# Design review: a nanobody against a Plantibacter PaaI family thioesterase

The target is a PaaI family thioesterase from Plantibacter.

Target sequence: MTERTTGPVSEVRSKTLEYRAPERDAKAVFSRSGIEQLRAMAAGEAADPPISSHVGLRVASVEEGDVVMTAEPDESHYNPIGSVHGGFFATVLDSVCGCAVHSTLPAGVGYTTLELKVSFLRPVTAETGTVTAHGWVTKGGRNAAFVEADLRDADGQVLATASSTCLIVRPDSGR

Starting nanobody, numbered sequentially along its chain: DVQLQASGGGSVQAGGSLRLSCVASQNISDFFAVGWYRQVPGSQRERVALIVDKLIFYAGSVEGRFTISRDNAKNSIYLQMNNLKPEDSAVYYCRAGDRKSYWGQGTQVTVSS

Predicted structure:
């Protein structure tokens, strides 16, 4: 008997997530250079942010201004009609954009996201499998960085695109 | 722990070719990311080529000249390097990653003018 792709109506489903407590002091988060921190995360030597456990987010590669991550859509990410919620895409794309910016920053310099715009090009389901996000800085400035990203399936098809603007936060900046 | 053994480096004149190999002690199909990196003394290690699932990413400086591949049956990752240039001279390291990255010991590539 061929099973339906949707779960039973009214059946309760459960998902167990584990995450490490986040760093309480934002200054401590930026104590290393961004590329060193992200490479440590990719190597399993530093904790992933807690949001990573919710979407299966993993750092696959880090270069200055260029980050690749993967994520794992599943049924728990669905909207009411059986495809992955736009919030999943936005979470993954926000992460890769922020990491791309972070990878350009020296120790003591941080960032925060000011804008994220996502274009949703194709639907995603759990059957899509692992998705790959690629973010790259298009312009880095003293006070702001501009970054673009895309999200692709295993066959290289673009599922979504994003652009983001990040504010650069410096400890001793007069500006 | 995973052991990676890189080989295939050597000296070659500009315009030449080399094929790097990296053999893993466990099945490389278990890793979602495999790649080749290189390092010149005094610089940080840089990504040359990366496979994530079926997607391949190349550094701009090598695109069109280098080809990464994997052979799950031989538990190996390869880097075919064509039209080599002096600036390609470096120690090349293979990487296999899961939740943790494992690195080969490196193999020297030297390209003379």
């Amino acid at each position: 008997m061929t099973e339906r792709t949707t779960g039973p109506v009214s059946e309760v489903r459960s998902k167990t997530l584990e995450y490490r407590a986040p760093e309480r002091d934002a200054k401590a988060v930026f104590s290393r250079s961004g590329i060193e921190q992200l490479r440590a995360m990719a190597a399993g030597e530093a904790a992933d942010p807690p949001i990573s456990s919710h979407v299966g987010l993993r750092v696959a590669s880090v270069e200055e201004g260029d980050v690749v991550m993967t994520a794992e859509p599943d049924e728990s990410h669905y909207n009411p009609i059986g495809s992955v919620h736009g919030g999943f895409f936005a979470t993954v794309l926000d992460s890769v954009c922020g990491c791309a910016v972070h990878s350009t920053l020296p120790a003591g310099v941080g960032y925060t996201t000011l804008e994220l715009k996502v274009s949703f090009l194709r639907p995603v389901t759990a059957e899509t499998g692992t998705v790959t996000a690629h973010g790259w800085v298009t312009k880095g400035g003293r006070n702001a960085a501009f970054v673009e990203a895309d999200l692709r399936d295993a066959d290289g098809q673009v599922l979504a695109t994003a652009s983001s603007t990040c504010l650069i936060v410096r400890p001793d900046s007069g500006r | 722990d995973v052991q990676l053994q890189a080989s295939g480096g050597g000296s070659v004149q500009a315009g030449g070719s080399l094929r790097l190999s990296c053999v893993a002690s466990q099945n490389i199909s278990d890793f979602f990311a495999v790649g080749w990196y290189r390092q010149v003394p005094g610089s940080q290690r840089e990504r040359v080529a990366l496979i994530v699932d079926k997607l391949i990413f190349y550094a701009g400086s090598v695109e069109g000249r280098f080809t990464i591949s994997r052979d799950n049956a031989k538990n190996s990752i390869y880097l075919q390097m064509n039209n080599l240039k002096p600036e390609d001279s470096a120690v090349y390291y293979c990487r296999a990653g899961d939740r943790k990255s494992y690195w080969g010991q490196g193999t020297q590539v030297t390209v003379s003018s």

All structures and binding effects described here come from computation, and none has been measured.

## 1. D98W

Variant D98W gives a large loss in predicted affinity. In the starting design, which is the first baseline, CDR3 residue Asp98 forms a salt bridge with target Arg58. Tryptophan removes that charge pairing and adds a bulky ring, either of which could explain why the variant cannot be placed reliably on the target. Asp98 stays.

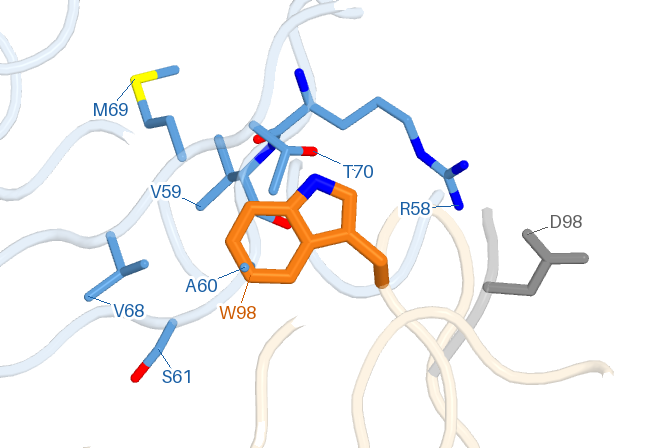
D98W is overlaid on the baseline pose near target Arg58, Val59 and Ala60, with the old side chain gray, the new one orange and target residues blue. These views use one predicted model apiece and draw its polar contacts as dashes; the description keeps to bonds found in a majority of the models.

## 2. L50Y

Swapping in L50Y is expected to leave the nanobody a much weaker binder. Leu50, in CDR2, only grazes target Ser61, and with tyrosine no convincing complex emerges. A light contact evidently need not mean spare room for a large, rigid side chain. The baseline keeps leucine.

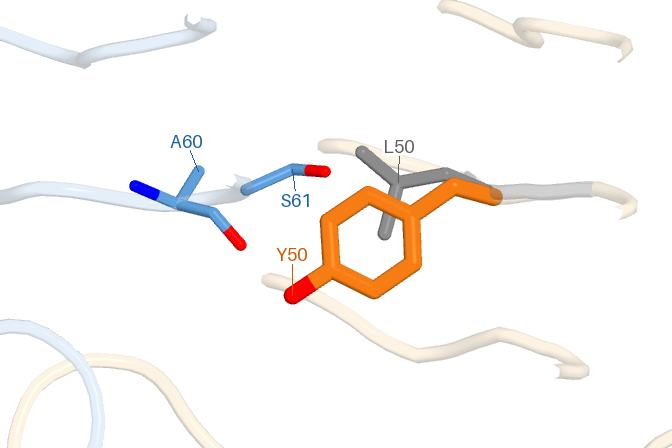
L50Y is overlaid on the baseline pose beside target Ala60 and Ser61.

## 3. K54V

Predicted binding with K54V worsens sharply. CDR2 residue Lys54 rests against target Ala154, in a loop, whereas the valine variant has no dependable binding mode. Valine may be too short to reach, and it gives up a positive charge near target Asp155. Lys54 is retained.

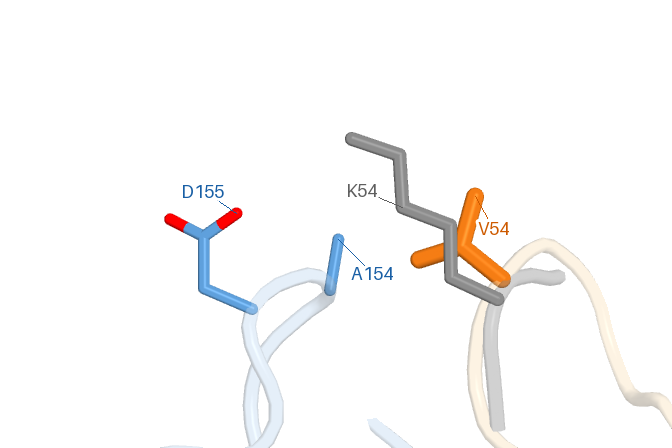
K54V is shown with target Ala154 and Asp155.

## 4. F32Q

Evaluated in the model, F32Q helps binding. Phe32, in CDR1, lies against target Arg58, Ala60 and Thr70, while glutamine instead contacts and hydrogen-bonds to target Thr130. CDR2 also gains: binder Asp53 meets target Ala154, and binder Lys54 makes a backbone-to-backbone hydrogen bond with Ala154 and touches target Asp155.

A flexible amide plausibly suits these threonine-bearing surroundings better than a phenyl ring, though the CDR2 contacts may supply part of the benefit. F32Q enters the baseline.

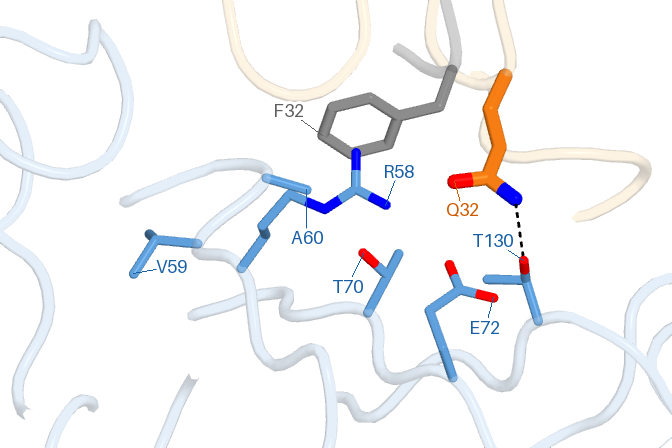
F32Q is shown among target Arg58, Ala60, Thr70 and Thr130.

## 5. V52S

Variant V52S brings a steep drop in predicted affinity. In the new baseline, CDR2 residue Val52 sits against target Thr132. Serine is smaller and polar, so it probably fills this space poorly, and the variant's position on the target becomes uncertain. Val52 stays.

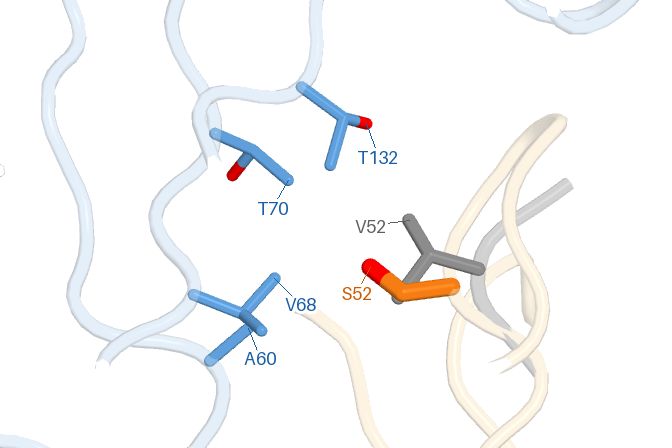
V52S is overlaid on the baseline pose near target Ala60, Val68, Thr70 and Thr132.

## 6. Q32G+V52A+F57Y

Introducing Q32G+V52A+F57Y is predicted to make a far weaker binder. In the baseline, Gln32 hydrogen-bonds to target Thr130, Val52 meets target Thr132, and CDR2 residue Phe57 covers target Val68 and His134. The variant yields no trustworthy complex. Trimming the side chains at 32 and 52 is a plausible cause, but this combination cannot apportion the blame, and it is dropped.

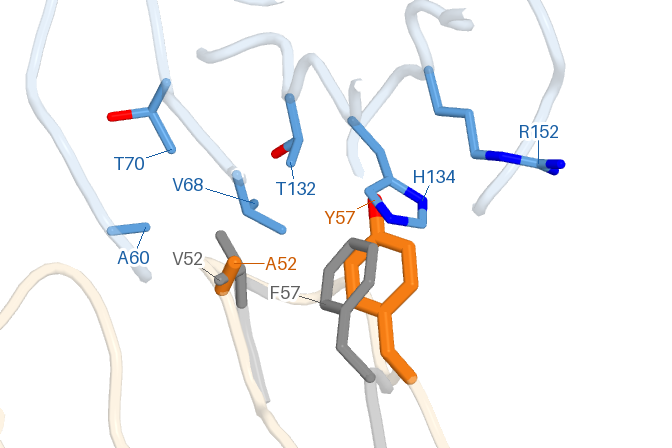
F57Y and V52A are shown with target Val68, Thr132 and His134.

## 7. D53T

Modelled binding with D53T improves. Asp53, in CDR2, contacts target Ala154, and threonine keeps that contact while also reaching target Thr130. Binder Arg99 gains a backbone-to-backbone hydrogen bond with target Gly44. In exchange, binder Lys54 loses its bond to Ala154 and its close contact with target Asp155, and binder Leu55 leaves target Gly156.

Threonine's methyl group may improve the fit, and removing a negative charge near Asp155 may also help. The baseline becomes F32Q+D53T.

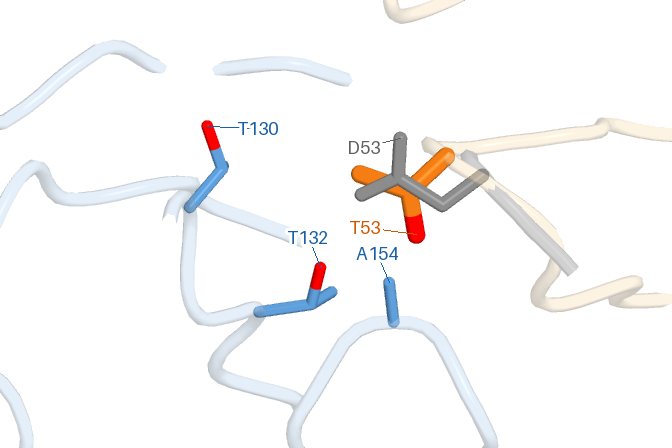
D53T is shown with target Thr130, Thr132 and Ala154.

## 8. L50I+V52P+F57N

On evaluation, L50I+V52P+F57N badly hurts predicted binding. Baseline Leu50 contacts target Ser61, Val52 contacts target Thr132, and Phe57 spans target Val68 and His134. The variant has no well-defined placement to compare. Proline could distort CDR2, and asparagine gives up aromatic surface, but no mutation is isolated here. None is kept.

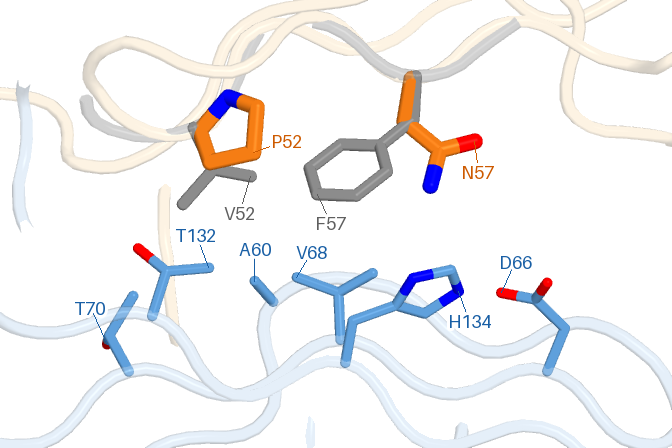
F57N and V52P are overlaid on the baseline pose near target Val68, Thr132 and His134.

## 9. V52Y

Variant V52Y shows a large loss of computed affinity. Valine's contact with target Thr132 gives way to tyrosine contacts with target Ala60 and Thr70, and the nanobody shifts. Binder Tyr37 now meets target Glu63, and binder Arg99 meets target Ala42 and Ala43. However, binder Gln32 loses target Thr130, hydrogen bond included, and framework Arg47 no longer rests on target Ser61.

The ring seems too large for the original arrangement, and the new contacts do not compensate. Valine remains.

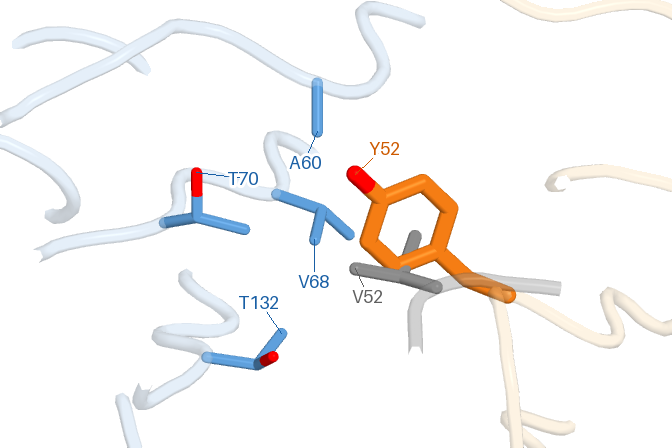
V52Y is shown with target Ala60, Val68, Thr70 and Thr132.

## 10. F57Y

Swapping in F57Y is expected to leave the nanobody about as good a binder as before. Either ring lies against target Val68 and His134, and the added hydroxyl finds no evident partner. Elsewhere, binder Gln32 loses its snug fit against target Thr130. With no clear gain, the baseline is unchanged.

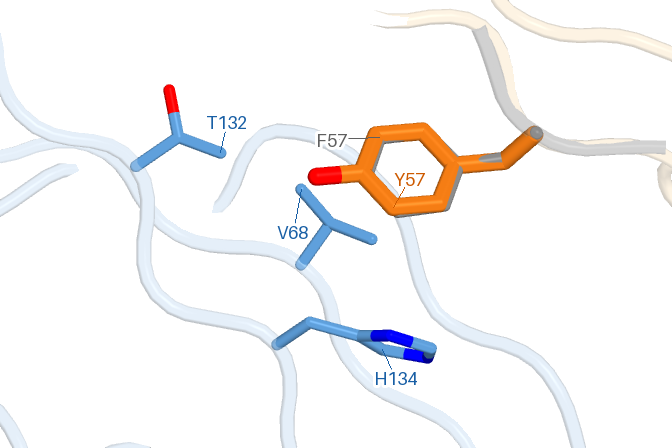
F57Y is shown with target Val68, Thr132 and His134.

## 11. L55A

Predicted binding with L55A worsens greatly. Leu55, in CDR2, reaches target Thr132 and Arg152, and the alanine variant finds no reliable seat on the target. A lone methyl group probably cannot cover the nonpolar parts of those side chains as leucine does. Leu55 stays.

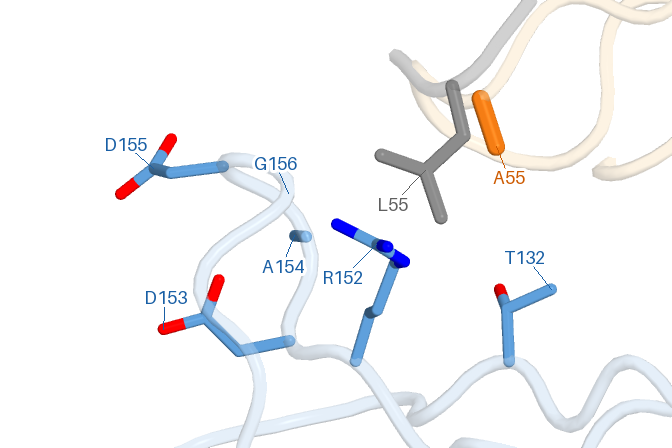
L55A is shown with target Thr132 and the stretch from Arg152 to Gly156.

## 12. F57Q

When modelled, F57Q severely hurts binding. Phe57 presents a flat face to target Val68 and His134, and with glutamine the bound arrangement is unresolved. Since tyrosine is tolerated, the aromatic ring appears to be what this patch needs. The mutation is discarded.

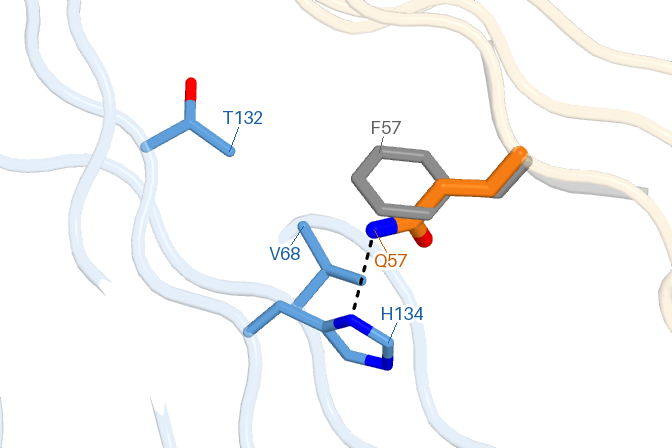
F57Q is shown with target Val68, Thr132 and His134.

## 13. T53F

Variant T53F lowers predicted affinity. Phenylalanine touches target Thr130 and Ala154, just as threonine does. Binder Lys54 recovers its backbone bond to Ala154, and binder Leu55 returns to target Gly156. Against that, binder Gln32 loses Thr130 and binder Arg99 loses its bond to target Gly44.

The larger ring may keep its own contacts at the expense of the other loops. Thr53 is retained.

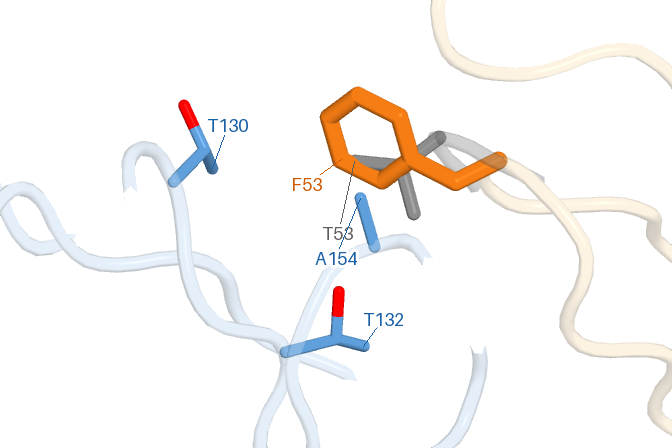
T53F is shown with target Thr130, Thr132 and Ala154.

## 14. F57Y+G97H+K100R

Introducing F57Y+G97H+K100R is predicted to make a stronger binder. Tyr57 preserves the ring contacts with target Val68 and His134. In CDR3, Gly97 has no persistent target contact, whereas His97 leans on target Ala42 and hydrogen-bonds to the backbone of target Val59. Arg100 settles against target Ala43, which Lys100 only brushes. Binder Gln32 moves from target Thr130 to Arg58 and Ala60, hydrogen-bonding to the Arg58 backbone.

Because F57Y alone is about neutral, the gain probably comes from CDR3 engaging the target's helix and nearby strand, though G97H and K100R cannot be credited separately. All three mutations join the baseline.

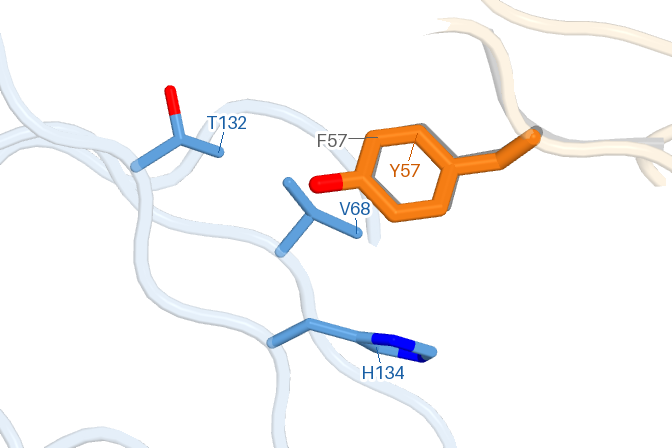
The F57Y mutation of this variant is shown with target Val68, Thr132 and His134.

## 15. L50T

Computed binding with L50T worsens. Leu50 now contacts target Ser61 and Val68, but threonine only skims Ser61. Binder Thr53 loses target Ala154, and binder Lys54 loses a salt bridge it makes with target Asp155 in this baseline. A close approach of like charges between binder Arg99 and target Arg58 also disappears, without rescuing the variant.

The shorter, more polar side chain probably leaves Val68 poorly covered. Leu50 stays.

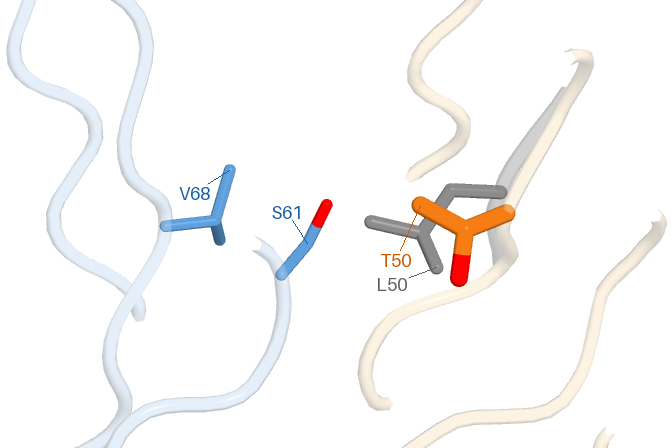
L50T is shown with target Ser61 and Val68.

## 16. R95I

Evaluated in the model, R95I hurts binding. CDR3 residue Arg95 hydrogen-bonds to the backbone of target Ala60, while isoleucine, with no side-chain donor, makes no lasting contact. Binder Gln44 gains a hydrogen bond to target Arg39, and binder Val52 meets target Ala60 and Val68. Meanwhile, binder Leu50 loses target Ser61 and Val68, and binder Thr53 loses target Ala154.

The arginine may therefore help position the wider interface, and it is kept.

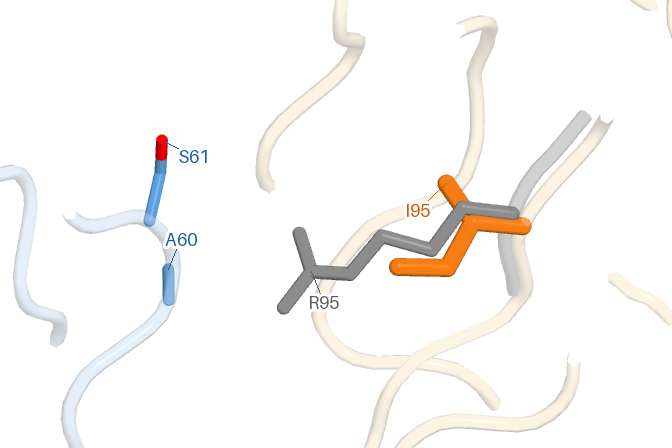
R95I is shown with target Ala60 and Ser61.

## The resulting design

The best design is variant 14, carrying F32Q+D53T+F57Y+G97H+K100R relative to the start. It is predicted to bind far better than the starting nanobody, and its interface is modelled with confidence.

Final sequence: DVQLQASGGGSVQAGGSLRLSCVASQNISDFQAVGWYRQVPGSQRERVALIVTKLIYYAGSVEGRFTISRDNAKNSIYLQMNNLKPEDSAVYYCRAHDRRSYWGQGTQVTVSS

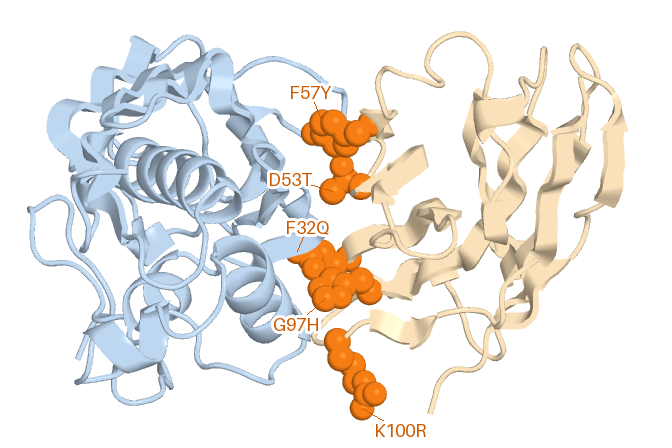
The final complex is shown with the target pale blue, the binder pale orange and the side chains that differ from the start as orange spheres.

## What this target wants from a binder

Along the target strand from Arg58 to Glu63, the predictions favor polar partners, several of which bond to its backbone. Binder Gln32, His97 and Arg95 engage the backbone of target Arg58, Val59 and Ala60, respectively, and Gln32 also bonds to target Thr70. Binder Asp98 pairs with the charge of Arg58. Framework Arg47, which no variant tests, engages target Ser61, Glu63 and Asp66. Binder His97 and Arg100, tested only together, extend the interface onto target Ala42 and Ala43.

In CDR2, the predictions favor closely sized, mostly nonpolar side chains: leucine at 50 against target Ser61 and Val68, valine at 52, leucine at 55 against target Thr132 and Arg152, and phenylalanine or tyrosine at 57 over target Val68 and His134. Beside target Ala154 and Asp155, they favor a small, neutral threonine at 53 and lysine at 54.

The changes to avoid, on these predictions, are aromatic bulk at binder positions 50, 52 and 53, smaller side chains at 50, 52 and 55, loss of the ring at 57, and hydrophobic replacements for Lys54, Arg95 or Asp98.